Student: How does an antibody grip a patch made largely of threonine, alanine and other small residues, with only the occasional charge? That is the problem posed by this site on a DUF5666 domain-containing protein from Streptomyces.

The target sequence is: MTARQSLTEAVQRAASRAVAQEAPGWLIATVTATYADGTVDIATSRGPVEKVRRLKSYSTPAVGDMVKVDYNSDGNWIVAGSLATS

The starting antibody Fv is: VH: QITLKESGPTLVKPTQTLTLTCTFSGFSFDIGYVGISWIRQPPGKALEWLALIFALDGKNNNPSLKSRLTVTKDTSKNQVVLTMTNMDPVDTATYYCARFLSKIGFGYWGQGTLVTVSS VL: DIQMTQSPSSLSTSVGDRVTITCRASQGIGRHFAWYQQKPGKAPKLLIYEYDKLQSGVASRFSGSGSGTDFTFTISSLQPEDVATYFCQQYGYTPLTFGQGTKLEIK

Predicted complex (target, then binder):
Amino acid sequence: MTARQSLTEAVQRAASRAVAQEAPGWLIATVTATYADGTVDIATSRGPVEKVRRLKSYSTPAVGDMVKVDYNSDGNWIVAGSLATS
Amino acid sequence: QITLKESGPTLVKPTQTLTLTCTFSGFSFDIGYVGISWIRQPPGKALEWLALIFALDGKNNNPSLKSRLTVTKDTSKNQVVLTMTNMDPVDTATYYCARFLSKIGFGYWGQGTLVTVSS
Amino acid sequence: DIQMTQSPSSLSTSVGDRVTITCRASQGIGRHFAWYQQKPGKAPKLLIYEYDKLQSGVASRFSGSGSGTDFTFTISSLQPEDVATYFCQQYGYTPLTFGQGTKLEIK
């Protein structure tokens, strides 16, 4: 492997790692707790997240709701709303 | 038809670990909005919620018992298992498993199993 | 934790009478509120969910009402088979909590 090829592969690995860690995205989660301050706890495929804020349009949070959760590179996590069950 | 049934020991000595199995049928547990819960009722007393588990794992245990409780699932066997460590005579109760939906609460219950903790 | 306080703790009345049981939450809980019936030696049976919705297969003499912290369960005309203990429950906040129960008997 030439020095130029090795540097290129290192840059690609760093860029891929940065996108995976910092890119905005969303996931599906299950609400596991609700709190009077308007936050919820969620269970995700990446593990639990506690005290997540929710949009006002998700006005009746409940334990057991499946929800869409948005996140961005600034560390903001927001429950966007619950999925229909019927 | 939806059914749930609790199985496990009915007599446990103090300090032992209780393991109860909930076997269910008539619904899919792998859908994220369906939960299985453990609830107990000491003789003559109120129901106490113990734990709730969904297809995605998370913190679902009653905080007052959190360090003693483990709930696991085996969706291929349609089973949910409760493990409760360091049993004490005050833990004597009928233990139920029940199906949970966020819109409805606990619509379907097992028949319950009485677990007595005594030496 | 949200405490659920039922009133009365026991009630004795006659067949055909209107029965009213109340449940108060220690703080506002929204609409995730249920009523259960439990007969001796049996598991609870869900009667009312979302505070005022009748579960499928439950007789129409059962009803629920309320909002916020105060909830009411009513049997419009008591039948002999309604002898049981009735529990309220909130399922909006963890830990999920139940009322202590109201034992209903016939005179």

Tutor: Such a surface offers hydroxyls, backbone groups and small nonpolar patches as possible holds. Every structure here comes from a model, and every effect on binding is predicted from those structures, not measured. Numbering is sequential along each chain, with VH and VL marking the antibody's residues. Each mutant is built on, and compared with, the best design so far, the incumbent.

Student: What comes of arginine in place of both VH Tyr33 and VH Lys103?

Tutor: The mutant outperforms the start in silico and becomes the incumbent. In CDR-H3, Lys103 only grazes target Thr85, whereas Arg103 forms a salt bridge with target Asp65, hydrogen-bonds to Thr60 and rests against Ala62. Its broad, charged tip plausibly suits several neighbouring acceptors. In CDR-H1, Arg33 keeps the tyrosine's contacts with target Met66 and Thr85. Elsewhere, VL His32 gains a hydrogen bond to the target's Pro61 backbone, and VL Tyr93 trades target Thr34 for Ala36. This mutant alone cannot separate the swaps.

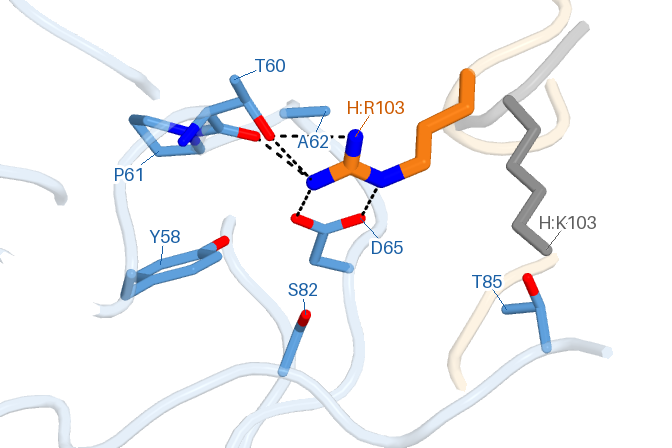
Arginine (new, orange) replaces VH Lys103 (old, gray) beside target Thr60, Ala62 and Asp65 (blue). The close-ups each come from a single predicted structure, whose polar contacts are dashed; the discussion ignores those that don't recur across predictions.

Student: And arginine in place of VH Leu56, with threonine in place of VH Asp57?

Tutor: That ranks worse, so the incumbent stays. Leu56 in CDR-H2 lies against target Ala43 and Thr44, while arginine merely brushes Ile28, Ser45 and Met66. VH position 57 is marginal either way. Losing the leucine's fit may be the cost, even though VL Tyr93 regains target Thr34.

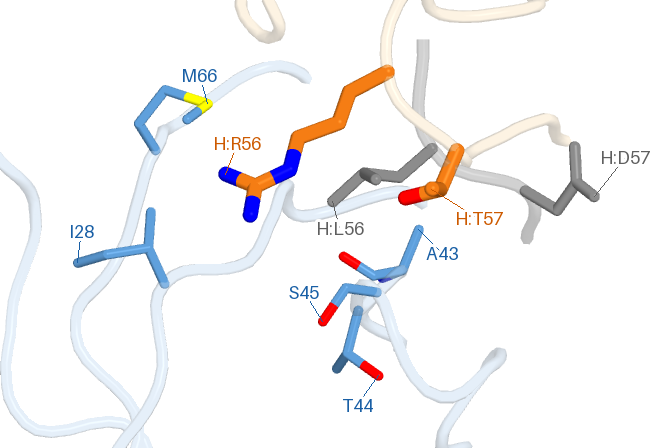
Arginine and threonine replace VH Leu56 and Asp57 near target Ile28, Ala43, Thr44, Ser45 and Met66.

Student: What if threonine in place of VH Asp57 comes with lysine in place of VH Phe100?

Tutor: The pair scores below the incumbent and is dropped. Thr57 remains peripheral. Lys100 keeps the phenylalanine's contact with target Val63 and adds a hydrogen bond to its backbone, while VL His32 gains one to the target's Thr60 backbone. Those bonds may not repay moving a charge out of water, though neither swap is isolated.

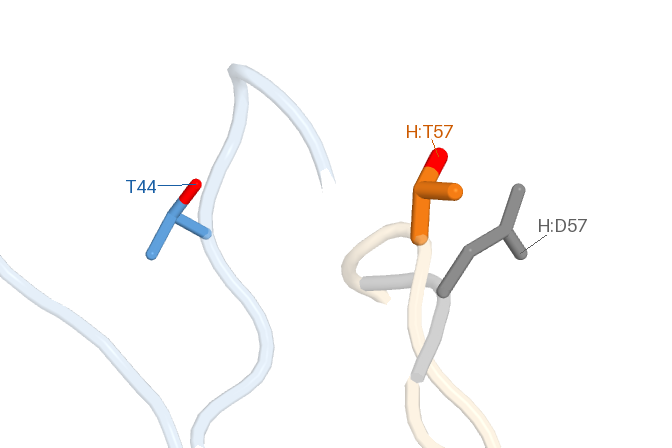
Threonine replaces VH Asp57 near target Thr44.

Student: How about serine in place of VH Asp57 and tryptophan in place of VL Tyr93?

Tutor: It underperforms in silico and is set aside. The model cannot place this mutant reliably, so its contacts are unknown. Tyr93 in CDR-L3 sits against target Tyr35 and Ala36, where a larger ring might not fit. Still, every mutant replacing VH Asp57 has fallen behind, so its faint contacts do not clear it.

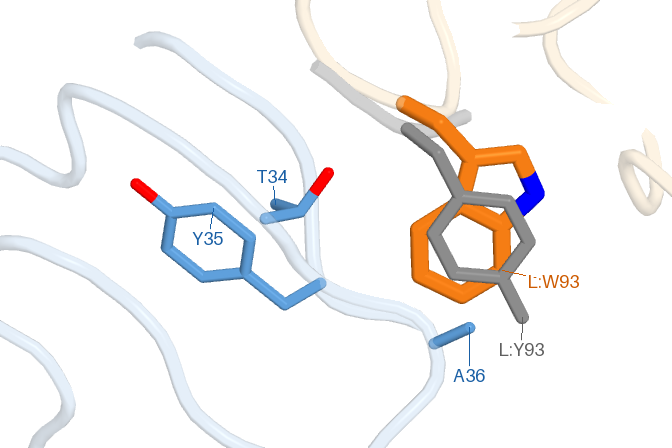
Tryptophan replaces VL Tyr93 beside target Thr34, Tyr35 and Ala36.

Student: What about histidine in place of VH Phe54 and glutamine in place of VL Thr94?

Tutor: This mutant is far less likely to bind, by the model, and is discarded. No dependable arrangement emerges. In the incumbent, Phe54 covers target Thr30, Thr32, Val63 and Gly64, while Thr94 meets target Ala33 and hydrogen-bonds to the Thr34 backbone. A more polar ring or a longer side chain could upset these close fits.

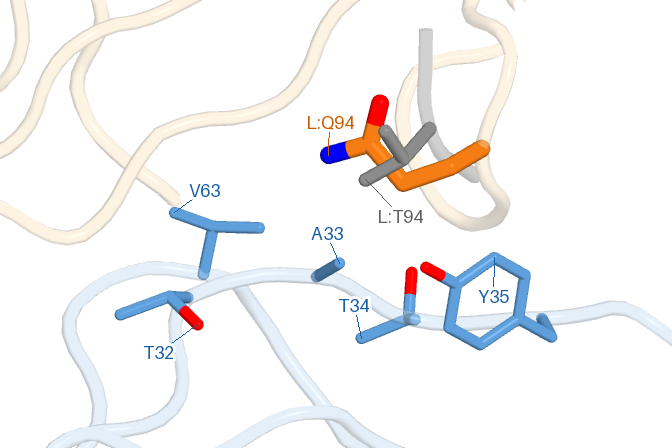
Glutamine replaces VL Thr94 near target Thr32, Ala33 and Thr34.

Student: And serine in place of VL Gly30, with leucine in place of VL Tyr91?

Tutor: It scores above the incumbent, and both swaps carry forward. Ser30 just reaches target Thr60, where glycine has no stable contact, and neither residue at VL position 91 consistently touches the target. The contacts do not explain this gain.

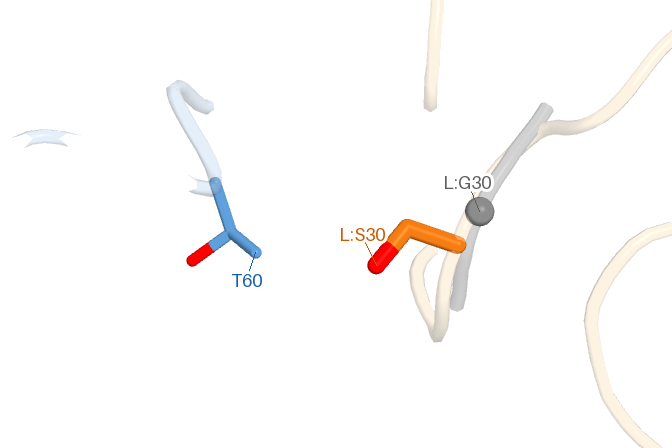
Serine replaces VL Gly30 near target Thr60.

Student: What does lysine in place of VH Ser102 do?

Tutor: It ranks far worse, so serine stays. Ser102 nestles against target Gly64 and hydrogen-bonds to the backbone of Val63 and Asp65, as well as the Asp65 side chain. The lysine mutant has no trustworthy placement. Although its charge complements aspartate, lysine is probably too long to reproduce that compact network.

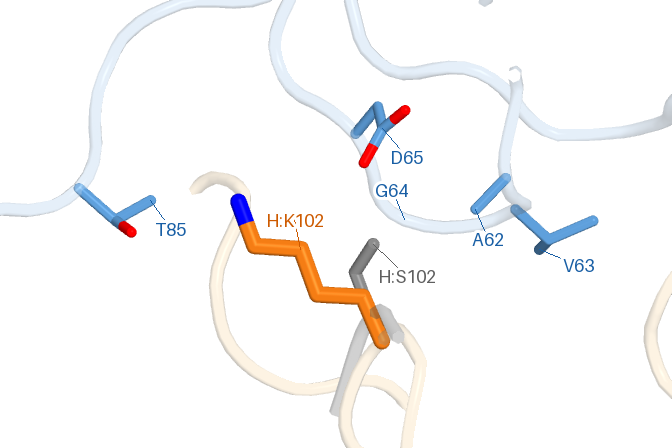
Lysine replaces VH Ser102 beside target Val63, Gly64 and Asp65.

Student: And tyrosine in place of VH Phe54?

Tutor: Tyrosine underperforms in silico and is not kept. It retains target Thr30 and Gly64 and hydrogen-bonds to the Gly64 backbone, but loses Thr32 and Val63. Accommodating the hydroxyl seems to cost nonpolar contact worth more than the new bond.

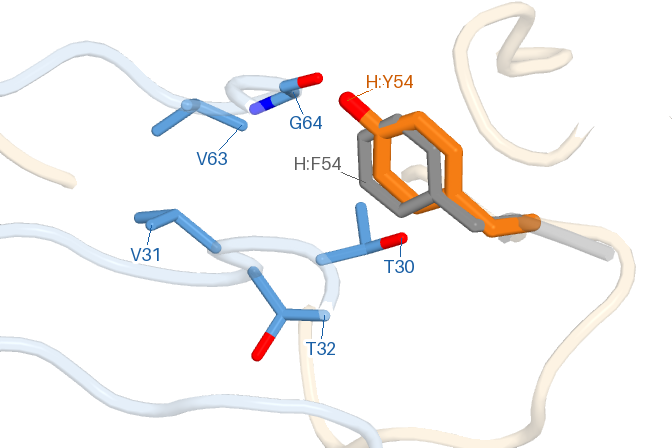
Tyrosine replaces VH Phe54 among target Thr30, Thr32, Val63 and Gly64.

Student: What happens with tyrosine back in place of VH Arg33?

Tutor: It ranks about level, and arginine remains. Arg33 here touches target Thr85 and shares a backbone hydrogen bond with Gly64. Tyrosine contacts Met66 and Thr85, and the VH Gly32 backbone bonds to target Thr30. Since this reversal matters little, VH Arg103 probably accounts for the first mutant's gain.

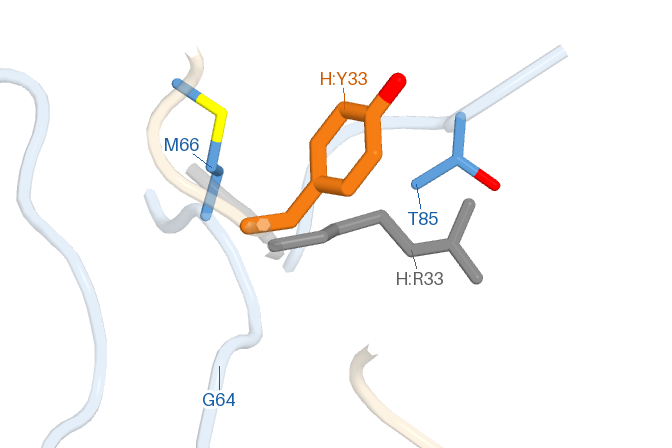
Tyrosine replaces VH Arg33 near target Gly64, Met66 and Thr85.

Student: And histidine in place of VH Arg33?

Tutor: That scores on a par with the incumbent, which stands. Histidine gives up the arginine's contacts and only skims target Gly64 and Met66, while VH Asn60 gains contact with target Thr32. VH position 33 appears tolerant.

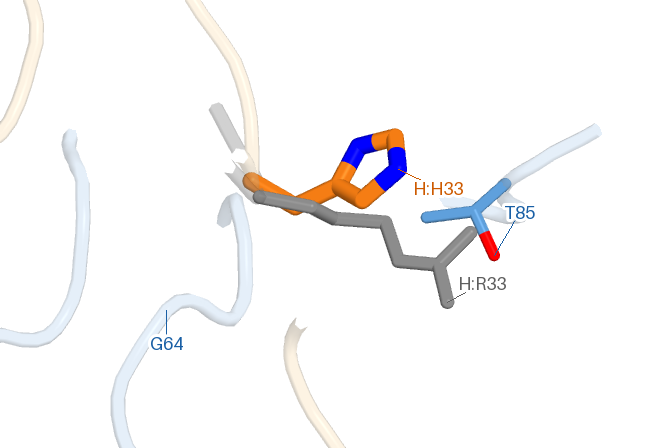
Histidine replaces VH Arg33 near target Gly64 and Thr85.

Student: How do isoleucine in place of VH Ser102 and tyrosine in place of VH Arg103 fare?

Tutor: By the model, the mutant is less likely to bind, and neither swap is kept. Isoleucine lies against target Ala62, Gly64 and Asp65 without the serine's hydrogen bonds. Tyrosine keeps Ala62 and hydrogen-bonds to Asp65, but the salt bridge and the bond to the Thr60 backbone disappear. Added contacts, from VH Asn60 to target Thr32 and from VL Arg31 and His32 to target Thr60, apparently cannot compensate.

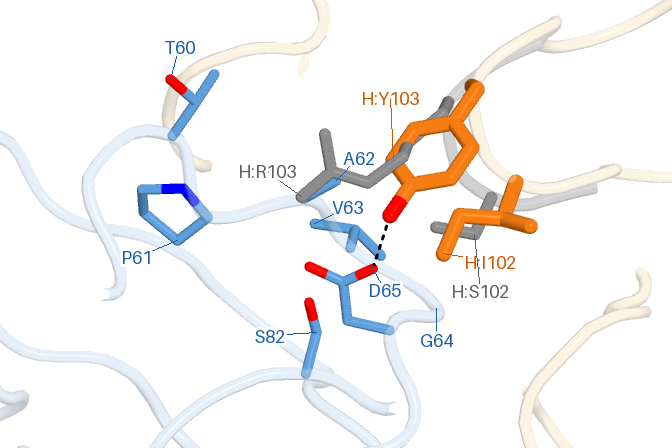
Isoleucine and tyrosine replace VH Ser102 and Arg103 along target Thr60 to Asp65.

Student: What about histidine in place of VH Lys59?

Tutor: The ranking hardly moves, so lysine stays. Either residue only grazes target Thr32. Contacts gained by VH Gly32 and Asn60, with target Thr30 and Thr32 respectively, bring no evident benefit.

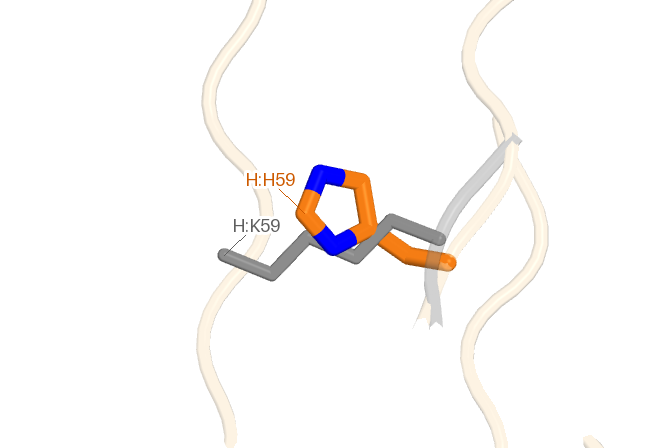
Histidine replaces VH Lys59, with no target residue close enough to draw.

Student: And arginine in place of VH Ser102?

Tutor: It scores far below the incumbent and is rejected. As with lysine, the model finds no convincing complex. Both long, charged residues fare badly here, suggesting that the serine's niche against target Val63, Gly64 and Asp65 has little spare room.

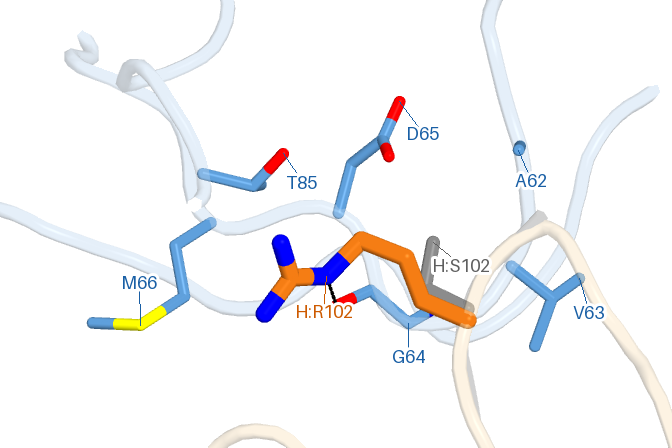
Arginine replaces VH Ser102 beside target Val63, Gly64 and Asp65.

Student: What follows from serine in place of VH Ala55?

Tutor: It performs much the same in silico, and alanine remains. Neither side chain holds a lasting target contact, which may be why. VH Gly32 and Asn60 again pick up target Thr30 and Thr32, to no clear effect.

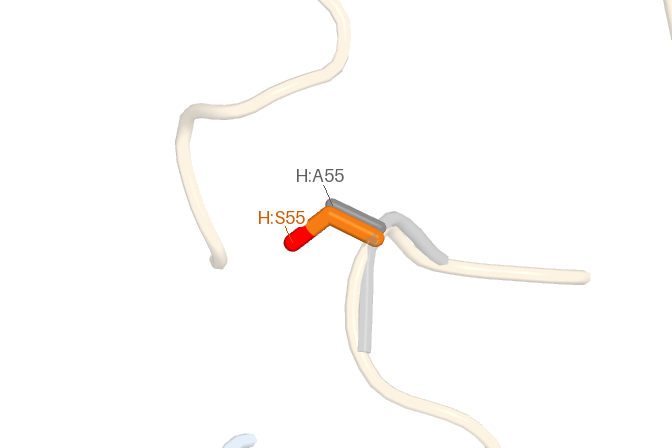
Serine replaces VH Ala55, with no target residue near enough to show.

Student: And leucine in place of VL His32?

Tutor: Leucine ranks better and joins the incumbent. The histidine, in CDR-L1, touches target Ala62 and hydrogen-bonds to the Pro61 backbone. Leucine forgoes that bond and settles against both Thr60 and Ala62, whose methyl groups plausibly suit a nonpolar partner.

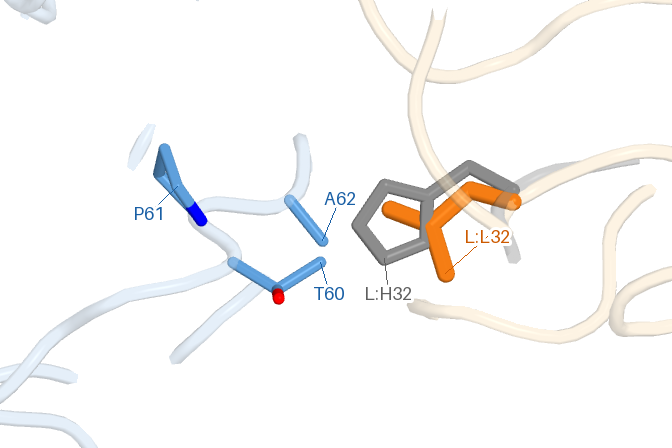
Leucine replaces VL His32 beside target Thr60, Pro61 and Ala62.

Student: How about leucine in place of VL Gln27?

Tutor: The two score about alike, so glutamine stays. Each barely reaches target Ala36, probably too slight a contact for the chemistry to matter.

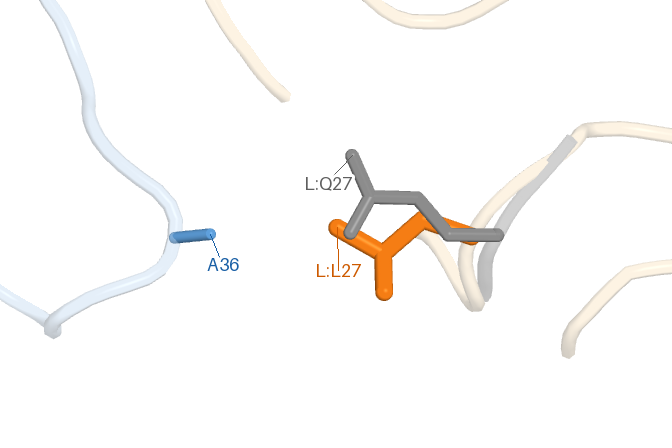
Leucine replaces VL Gln27 near target Ala36.

Student: What of alanine in place of VH Gly58 and serine in place of VH Asn60?

Tutor: This mutant is more likely to bind, by the model, and takes over as incumbent. Gly58 only brushes target Thr32 and Ala43, whereas alanine sits against Thr30. Ser60 preserves the asparagine's contact with target Thr32 and the hydrogen bond to its backbone, while VH Phe100 loses target Val63. The added methyl may improve the fit, but either swap could be responsible.

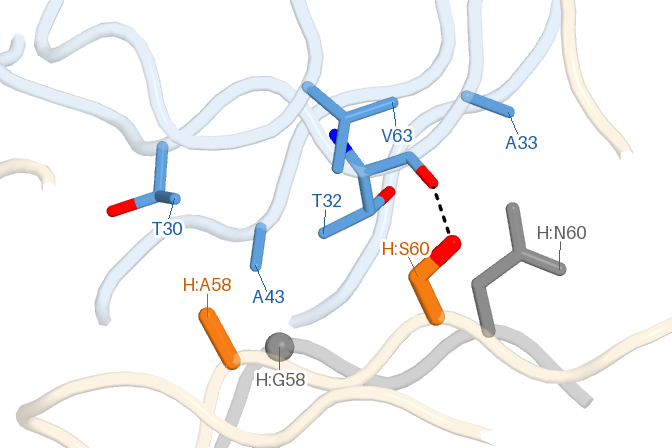
Alanine and serine replace VH Gly58 and Asn60 near target Thr30, Thr32 and Ala43.

Student: And valine in place of VL Leu32, with phenylalanine in place of VL Tyr93?

Tutor: The pair underperforms in silico, leaving the incumbent unchanged. The shorter valine keeps target Ala62 but loses Thr60, while phenylalanine retains the tyrosine's contacts with target Tyr35 and Ala36. Lost reach is a plausible cause, though the missing hydroxyl could also matter.

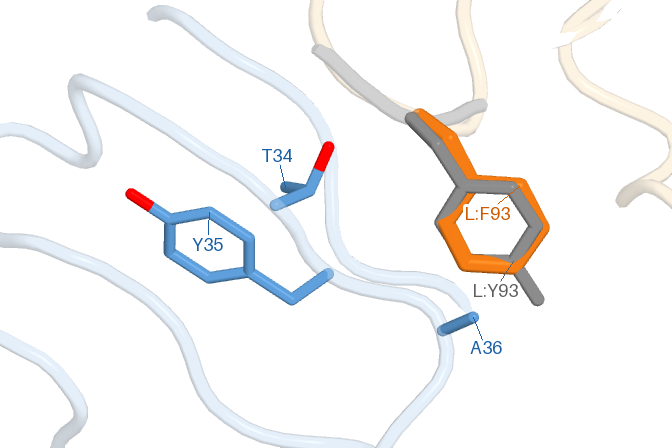
Phenylalanine replaces VL Tyr93 beside target Thr34, Tyr35 and Ala36.

Student: Which design is best overall?

Tutor: It carries VH Arg33, Ala58, Ser60 and Arg103, with VL Ser30, Leu32 and Leu91. It ranks far better than the start, and its interface is predicted with confidence.

Its sequence is: VH: QITLKESGPTLVKPTQTLTLTCTFSGFSFDIGRVGISWIRQPPGKALEWLALIFALDAKSNNPSLKSRLTVTKDTSKNQVVLTMTNMDPVDTATYYCARFLSRIGFGYWGQGTLVTVSS VL: DIQMTQSPSSLSTSVGDRVTITCRASQGISRLFAWYQQKPGKAPKLLIYEYDKLQSGVASRFSGSGSGTDFTFTISSLQPEDVATYFCQQLGYTPLTFGQGTKLEIK

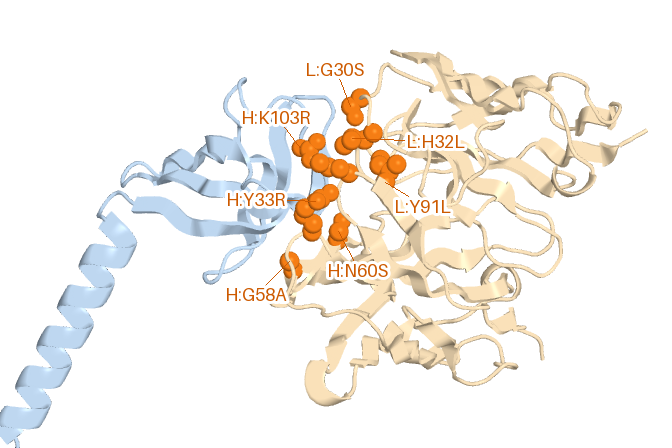
The final complex shows the target in pale blue and the binder in pale orange, with changed side chains as orange spheres.

Student: So what does this target want from a binder?

Tutor: Along the target's stretch from Thr60 to Asp65, the predictions favor a small hydrogen-bonding serine at VH 102, arginine at VH 103 to pair with the aspartate, and a nonpolar side chain with leucine's reach at VL 32. Around target Thr30 and Thr32, they favor phenylalanine at VH 54, with small residues at VH 58 and 60, supported only as a pair. VL Gly92, Tyr93 and Thr94 hold target Ala33 to Ala36 through backbone hydrogen bonds and close packing, though their individual worth is untested. VH 33 tolerates some variety.

The predictions argue most strongly against long, charged residues at VH 102, and also against more polar rings at VH 54. Paired swaps suggest caution about putting charges in place of VH Leu56 or Phe100, or replacing VH Asp57. On this surface, an extra hydrogen bond seems a poor trade when it costs a snug nonpolar fit.